Side-chain replacements in a nanobody against a mycobacterial oxidoreductase

The target was an NADP oxidoreductase coenzyme F420-dependent family protein from Mycobacteriaceae.

Target sequence: MLFSVYWPRLPAVLSATGPIAGKIVIDTMNPLRVDEHFQHSHDLEFMARSSTTEKLQRELPDARVVKAFSTMPSQLLDIRLWHDTPTPPPVFLAGDDTAAKAVVATLARDAGFTALDTGHAAAARSIEQLGVLTHQVGKHNFGGEYQNLAPAILRAGPAVAIGAK

Starting nanobody, numbered sequentially along the chain: QVQLQESGGGLVQAGGSLRLSCAASAAIPGLNAVGWYRQAPGKERAAAAAASSFGSTAAADSVKGRFTISRDNAKNTVYLQMNSLKPEDTAVYYCAAAEGNSSSVKYWGQGTQVTVSS

In silico complex, binder last:
């Protein structure tokens, strides 16, 4: 069973309540912890051995969980903001259900973004580490600003083969 | 725009209990870090309790042991169970949320009044 959504607003539909069995559930979360001063940061100890996607799939065993839309802030999930950017950030996908990932990939592409499959649900650990990396980049290069950052994958041109034309 | 809607407030006698709920509108991309803030009359808004995406929680010293925050990821809903209520808990309670890649509050609810009578 598939949620039908208006593409630029996909994450909003996934917050709707209802029967979950057989439905595609898109995990947009990052693994945060909160300290006694109410400061949130990445839970690096948890991230060393799990991911929000793996935990959510265990909590919802009958759902088709897909990690997506987690590596950029919601205000940057508008392709029009990237019109001057040669390589807009992609939507990274992870999950154990190949058909569900294909549906979510189509949603991302319809919103104007590329979609990159990273593998099974455990690959979500790698996607979540991009959040840590992006935060560190903001901290050390942009005065702590990370709300306007998103990671991308740059792909070089095709390999040059000898004799190819 | 993402909207948070609180419910469960009201009038209660000291020693009583209330359970607040915070539901996201269908427009929210998922609640990664959530909290309850309160603003008592004549005071600034202050954090009362917060939860991460995985059950790491914090509570202000004044409510520790009495208030419990929990979340239902399937319903994208956050709860605040308030026990052993005192008159000083009287405040407007706000649900607050951060986005998936941010530790800062981005979304605020409209608030729900909790009044604890002596």
């Amino acid at each position: 069973m598939l949620f039908s959504v208006y593409w630029p607003r996909l994450p909003a539909v996934l917050s709707a309540t209802g029967p979950i069995a057989g439905k595609i559930v898109i995990d947009t979360m990052n693994p945060l912890r909160v300290d006694e001063h109410f400061q949130h940061s990445h839970d690096l100890e948890f991230m060393a051995r799990s991911s929000t996607t793996e935990k959510l799939q265990r909590e919802l065993p009958d759902a088709r969980v897909v990690k997506a839309f987690s590596t950029m802030p919601s205000q940057l999930l508008d392709i029009r903001l990237w019109h001057d950017t040669p390589t807009p950030p992609p939507v990274f996908l992870a999950g154990d259900d190949t058909a569900a990932k294909a549906v979510v990939a189509t949603l991302a592409r319809d919103a104007g973004f590329t979609a990159l499959d990273t593998g099974h649900a455990a690959a979500a650990r790698s996607i979540e580490q991009l959040g840590v990396l992006t935060h560190q980049v903001g901290k050390h290069n942009f005065g702590g600003e990370y709300q306007n950052l998103a990671p991308a994958i740059l792909r070089a041109g095709p390999a040059v083969a000898i004799g190819a034309k | 725009q993402v909207q948070l809607q609180e419910s469960g407030g009201g009038l209660v006698q000291a020693g009583g209990s209330l359970r607040l709920s915070c539901a996201a509108s269908a427009a929210i991309p998922g609640l990664n870090a959530v909290g309850w803030y309160r603003q008592a009359p004549g005071k600034e808004r202050a954090a009362a309790a917060a939860a991460s995406s995985f059950g790491s929680t914090a509570a202000a010293d004044s409510v520790k042991g009495r208030f419990t925050i929990s979340r239902d990821n399937a319903k994208n809903t956050v709860y605040l169970q308030m026990n052993s209520l005192k008159p000083e808990d009287t405040a407007v309670y706000y649900c607050a949320a951060a986005e998936g890649n941010s530790s800062s509050v981005k979304y605020w609810g409209q608030g729900t009044q909790v009044t604890v009578s002596s």

All structures and outcomes described here were computed, and none was measured experimentally.

The N32Q/G100E replacements were predicted to reduce affinity, so the starting design remained the incumbent. Binder Asn32 in CDR1 had rested on target Met29 and hydrogen-bonded to the backbone of target Asn30, a residue also engaged by the backbone of binder Gly100. The variant could not be placed reliably, leaving its contacts unknown.

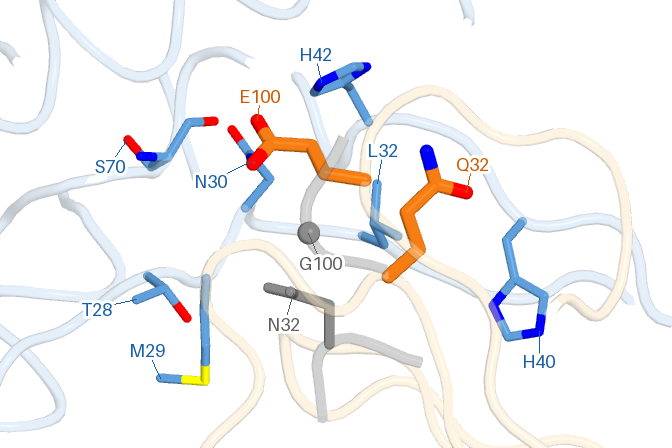
N32Q/G100E laid onto the earlier pose near target Met29 and Asn30, with old side chains gray, new ones orange and target residues blue. In every panel, a dashed line is a polar contact in that particular model; a bond that most other predictions lack is treated as absent in the text.

The P29F/S53T variant was expected to lose affinity. The backbone of binder Pro29 had bonded to target Thr28, and binder Ser53 to the target backbone at Asn30 and Leu32. With no dependable pose, neither replacement could be singled out.

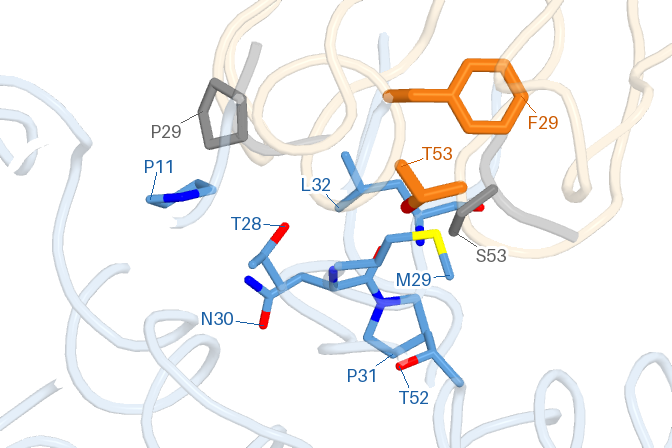
P29F/S53T laid onto the earlier pose near target Thr28, Asn30 and Leu32.

Within CDR2, S53N/S56F was predicted to disfavor binding. Both binder serines had hydrogen-bonded to the target's main chain, Ser56 at target Val34. Larger side chains may have disturbed that close approach, but the pose was again too uncertain to tell.

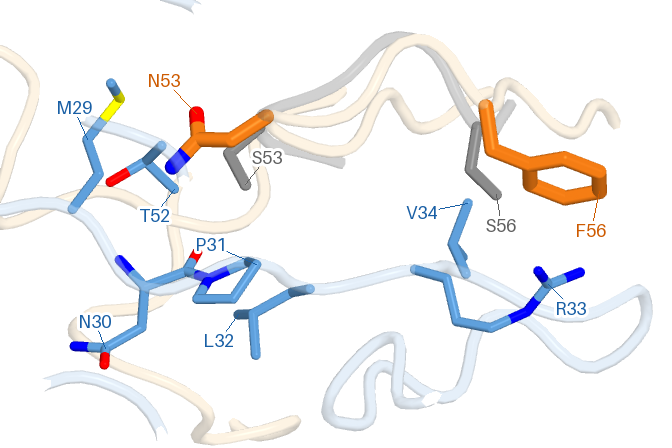
S53N/S56F laid onto the earlier pose near target Asn30, Leu32, Arg33 and Val34.

In the I28L/A33I/S53Y variant, modelled binding was far stronger, and it became the incumbent. In a shifted pose, binder Tyr53 traded serine's backbone bonds for packing against target Met29, Lys55 and Glu59, with a hydrogen bond to that glutamate. Binder Ile33 kept alanine's contact with target His40 and also reached target Leu32, while binder position 28 had no persistent partner before or after. Burying more nonpolar surface at 33 and 53 plausibly helped, though their contributions were not separated.

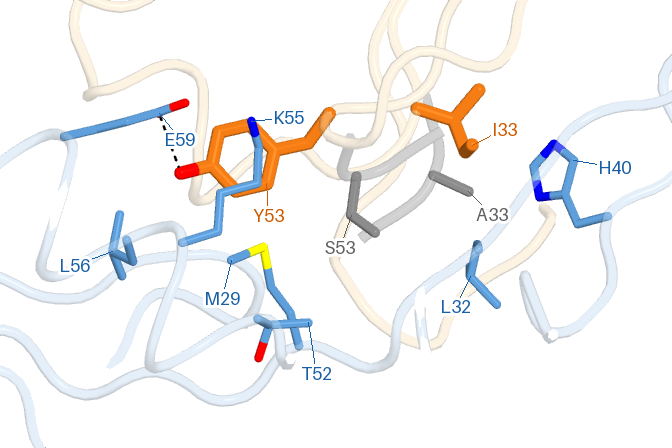
S53Y and A33I with target Met29, Leu32, His40, Lys55 and Glu59.

The F54L/A59F replacements enhanced predicted affinity and were carried forward. Binder Leu54 retained phenylalanine's contacts with target Pro31, Phe46 and Lys55, gave up target Asn30, Leu32 and Thr52, and added target Asp43. Binder position 59 only grazed target Phe38 either way. As the pose moved, binder Tyr53 gained packing on target Thr52 and a bond to the backbone of target Leu56, suggesting that a smaller neighbor let the tyrosine settle.

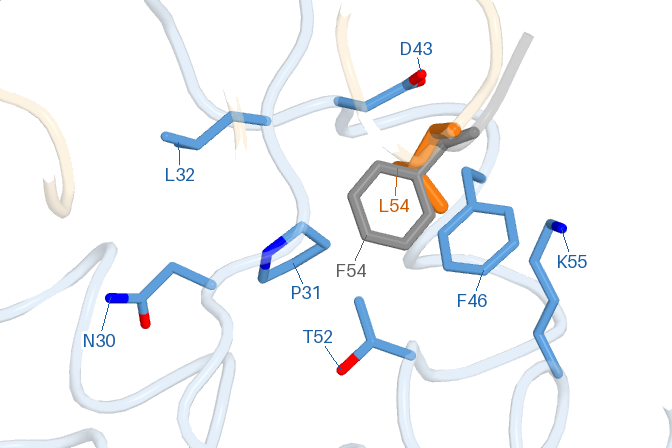
F54L with target Pro31, Asp43, Phe46 and Lys55.

The L54G/F59P variant was expected to lose affinity and was dropped. Binder Gly54 merely brushed target Phe46 and Lys55, and binder Pro59 stayed peripheral in a shifted pose. Removing leucine's packing was a likely cost, although proline may also have strained the backbone.

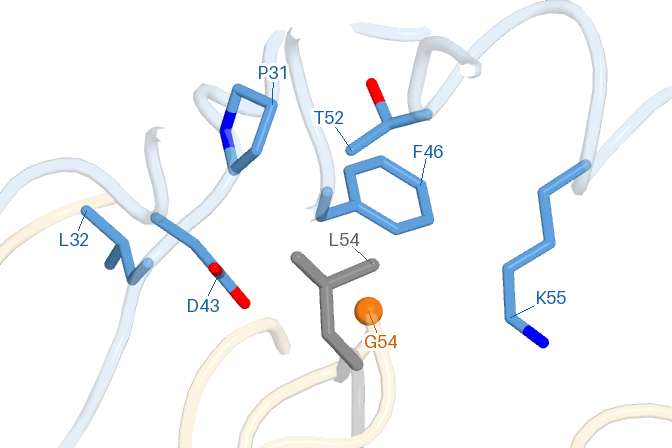
L54G with target Pro31, Asp43, Phe46 and Lys55.

Y53F/S102D had a roughly neutral influence on predicted binding, and the incumbent stood. Binder Phe53 still lay against target Met29, Thr52, Lys55 and Leu56, but lacked the hydroxyl's two hydrogen bonds. Binder Asp102 lost serine's backbone bonds to target His40 and Tyr146. The ring at 53 therefore seemed to matter more than its hydroxyl.

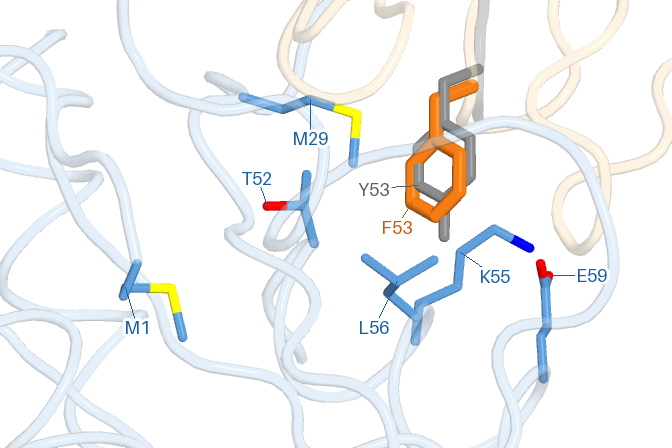
Y53F with target Met29, Thr52, Lys55, Leu56 and Glu59.

In the L28I/L54F variant, which restored two starting residues, computed binding was weaker than in the incumbent. Binder Ile28 lost leucine's faint touch on target Leu2. Binder Phe54 regained target Asn30 and Thr52, while binder Tyr53 lost target Thr52 and its bond to target Leu56. This fitted the idea that adjacent rings competed for room.

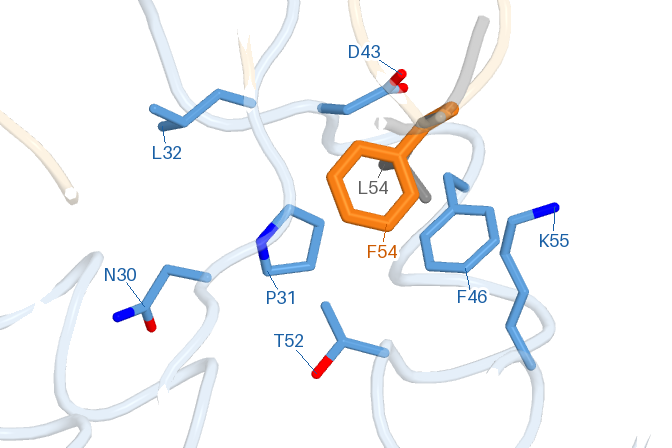
L54F with target Asn30, Pro31, Phe46 and Thr52.

The G30R/A98S replacements were predicted to enhance affinity and joined the incumbent. Where binder Gly30 had scarcely reached target Thr28, arginine lay against target Val25 and Met29 in a shifted pose. Those nonpolar partners suggested a role for its long aliphatic stem. Binder position 98 remained at the fringe of target His40, though a contribution from serine could not be excluded.

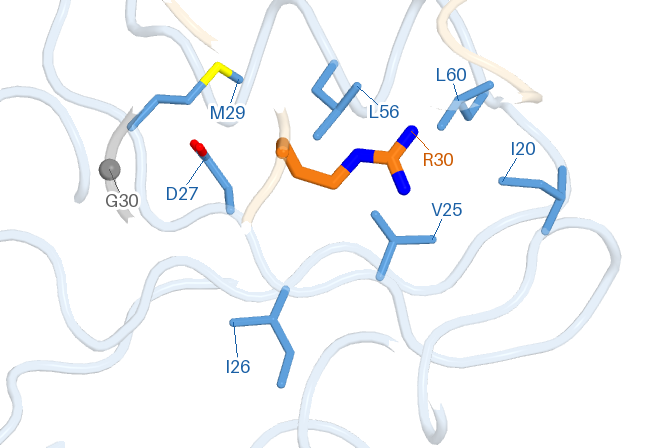
G30R near target Val25 and Met29, with the old binder laid onto the new pose.

The P29L/Y53S variant was expected to lose a great deal of affinity. Binder Leu29 gave up proline's packing on target Thr28, and binder Ser53 kept only glancing contacts with target Met29 and Lys55. Serine was presumably too small to cover the helical surface beneath the ring.

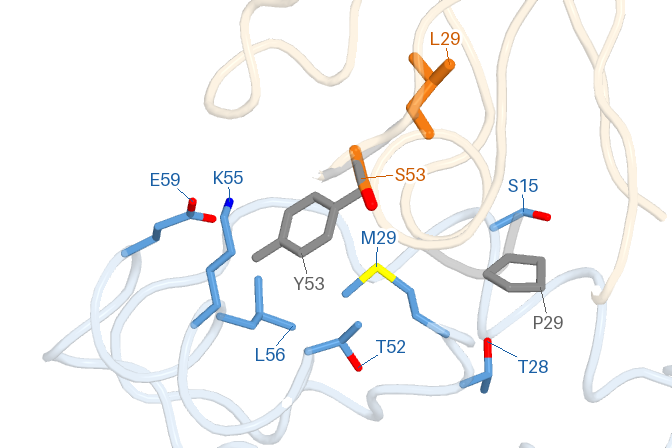
P29L/Y53S with target Thr28, Met29, Lys55 and Glu59.

F59P/S103I/Y107V strongly disfavored binding in the model. Binder Ile103 packed against target Leu32, His40 and Tyr146, where serine had made little contact, but the pose moved and binder Asn101 and Ser102 lost bonds to target His135 and His40, respectively. Binder Pro59 remained marginal, and binder Val107 lost a light touch on target Ser74. Bulk at 103 may have displaced CDR3, or the proline may have been costly.

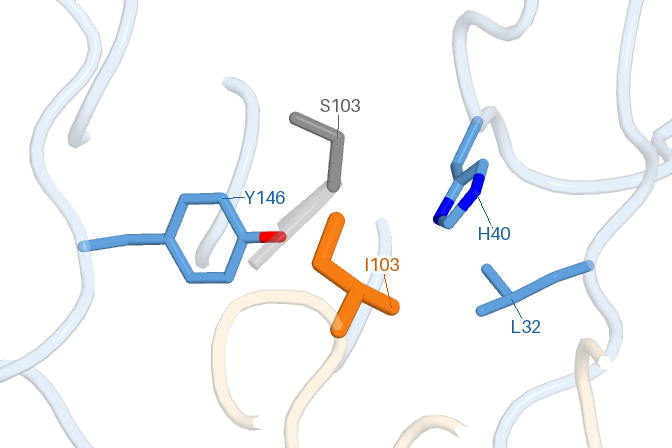
S103I near target Leu32, His40 and Tyr146, with the old binder laid onto the new pose.

In the Y53F/S102L variant, predicted binding was about as strong as in the incumbent, which was retained. Binder Phe53 again kept most of the ring's packing without its hydrogen bonds. Binder Leu102 kept one of serine's two backbone bonds and spread across a target patch including Leu32, His40, His135 and Tyr146, while binder Asn101 let go of that same His135. Gains and losses may have cancelled.

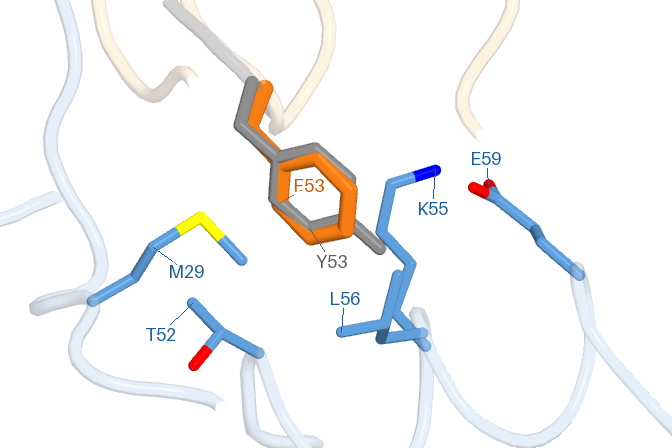
Y53F with target Met29, Thr52, Lys55, Leu56 and Glu59.

The P29I/N32W/Y53F replacements sharply reduced predicted affinity. Binder Ile29 left target Thr28, binder Trp32 lost asparagine's bond to the backbone of target Asn30, and binder Phe53 held only target Met29 and Lys55 in an altered pose. Since Y53F had been tolerated twice, the bulky tryptophan was a likelier culprit.

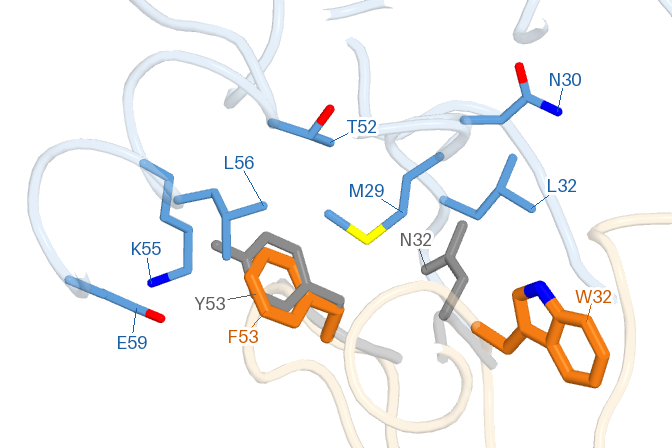
N32W and Y53F with target Met29, Asn30 and Lys55.

The P29L/S103G variant was expected to gain affinity and became the incumbent. Local contacts did not explain this: binder Leu29 lost target Thr28, and binder Gly103 touched even less than serine had. Elsewhere, binder Gln1 gained target Met1, binder Leu28 gained target Phe69, and binder Glu99 bonded to the backbone of target Ser74. Both replacements allowed more backbone freedom, which perhaps helped the loops settle.

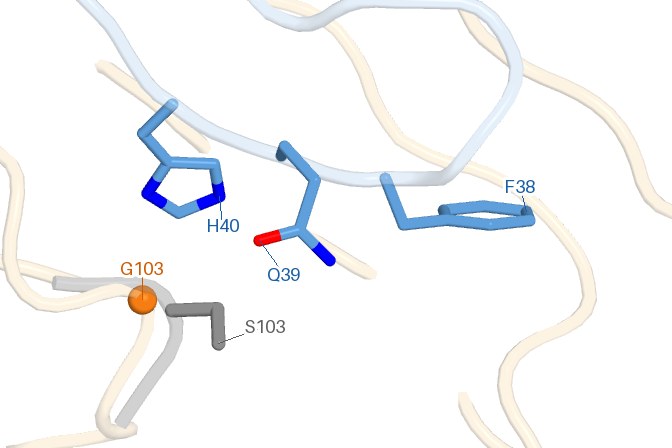
S103G with target Phe38, Gln39 and His40.

L28W/F59L was predicted to disfavor binding. Binder Leu28 had nestled among target Phe3, Trp7, Ile26 and Phe69, with a backbone bond to target Thr28. Tryptophan kept only the first of these and lay against target Pro11 and Leu14, as though too large for leucine's niche. Binder position 59 still only grazed target Phe38.

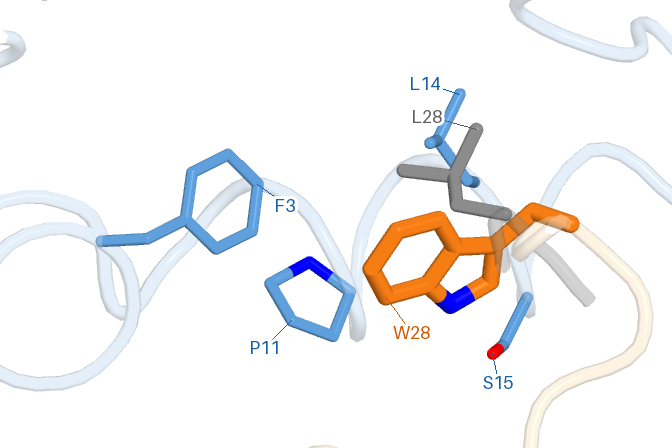
L28W near target Phe3, Pro11 and Leu14, with the old binder laid onto the new pose.

In the R30S/I33A variant, modelled binding was weaker than in the incumbent. Binder Ser30 exchanged packing on target Met29 for packing and hydrogen bonds at target Thr28, while binder Ala33 kept target His40 but lost target Leu32. The new polar contacts apparently did not repay the lost nonpolar ones.

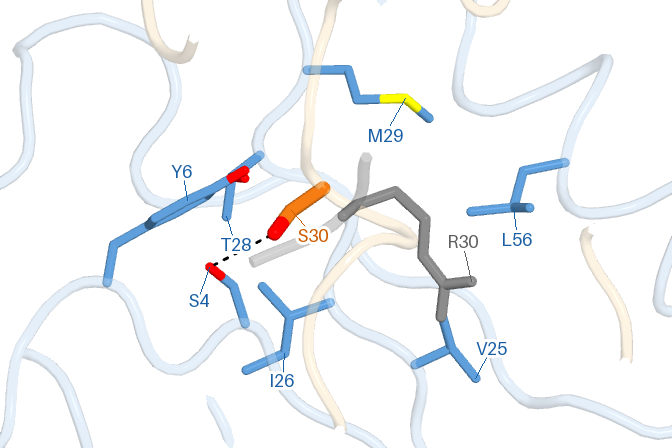
R30S with target Val25, Thr28 and Met29.

The L31I/F59H replacements reduced computed affinity. Both binder positions were marginal before and after, 31 near target Met29 and 59 near target Phe38, so their own contacts explained little. The pose shifted, however, parting binder Gln1 from target Met1 and binder Leu28 from target Phe69.

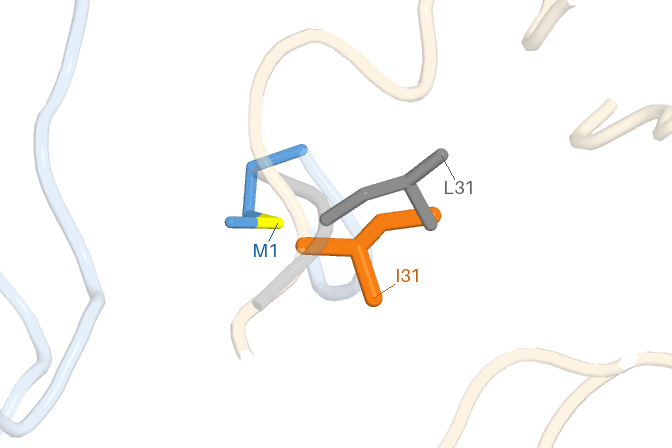
L31I with target Met1.

The L28Y/Y53K variant was expected to lose substantial affinity. Binder Tyr28 made no lasting contact where leucine had been well packed, and binder Lys53 only skimmed target Met29 and Lys55. Lysine formed no salt bridge with target Glu59, which also lost its bond to binder Asn73 as the pose moved. Losing two packing sites together probably accounted for the size of the drop.

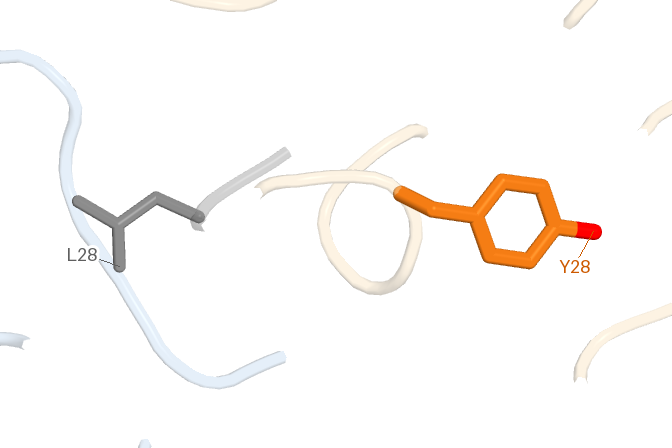
L28Y, with the old binder laid onto the new pose.

The best design overall carried I28L/P29L/G30R/A33I/S53Y/F54L/A59F/A98S/S103G. It had a confidently modelled interface and was predicted to bind far better than the starting nanobody.

Final sequence: QVQLQESGGGLVQAGGSLRLSCAASAALLRLNIVGWYRQAPGKERAAAAAASYLGSTAFADSVKGRFTISRDNAKNTVYLQMNSLKPEDTAVYYCAASEGNSGSVKYWGQGTQVTVSS

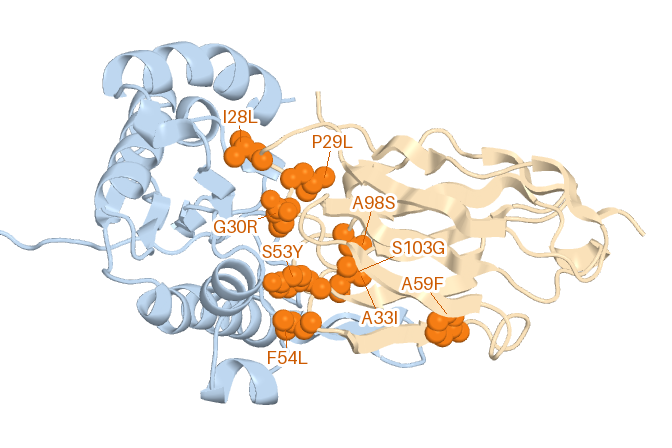
The whole final complex, with the target pale blue, the binder pale orange and side chains differing from the start as orange spheres.

Taken together, the predictions favored nonpolar packing of the appropriate size, although every replacement was judged alongside others. In CDR2, they favored an aromatic ring at binder position 53 against target Met29 and the target helix bearing Thr52, Lys55 and Leu56, with the hydroxyl apparently optional. Beside it, leucine at 54 fared better than phenylalanine or glycine. In CDR1, they favored leucine at 28 among target Phe3, Trp7, Ile26 and Phe69, a long side chain such as arginine at 30 over target Met29, and isoleucine at 33 against target Leu32 and His40.

The favored design also kept small polar binder residues, Asn32, Ser52 and Ser56, bonded along the target backbone from Asn30 to Val34. Binder alanines 47, 50 and 58 met target Phe38, binder Glu99 held target Ser74, and binder position 103 was glycine. The predictions argued against large aromatics at binder positions 28, 32 and 56, small or charged residues at 53, proline at 59 and bulk at 103. Extra contacts alone did not ensure a predicted gain when neighboring residues lost theirs.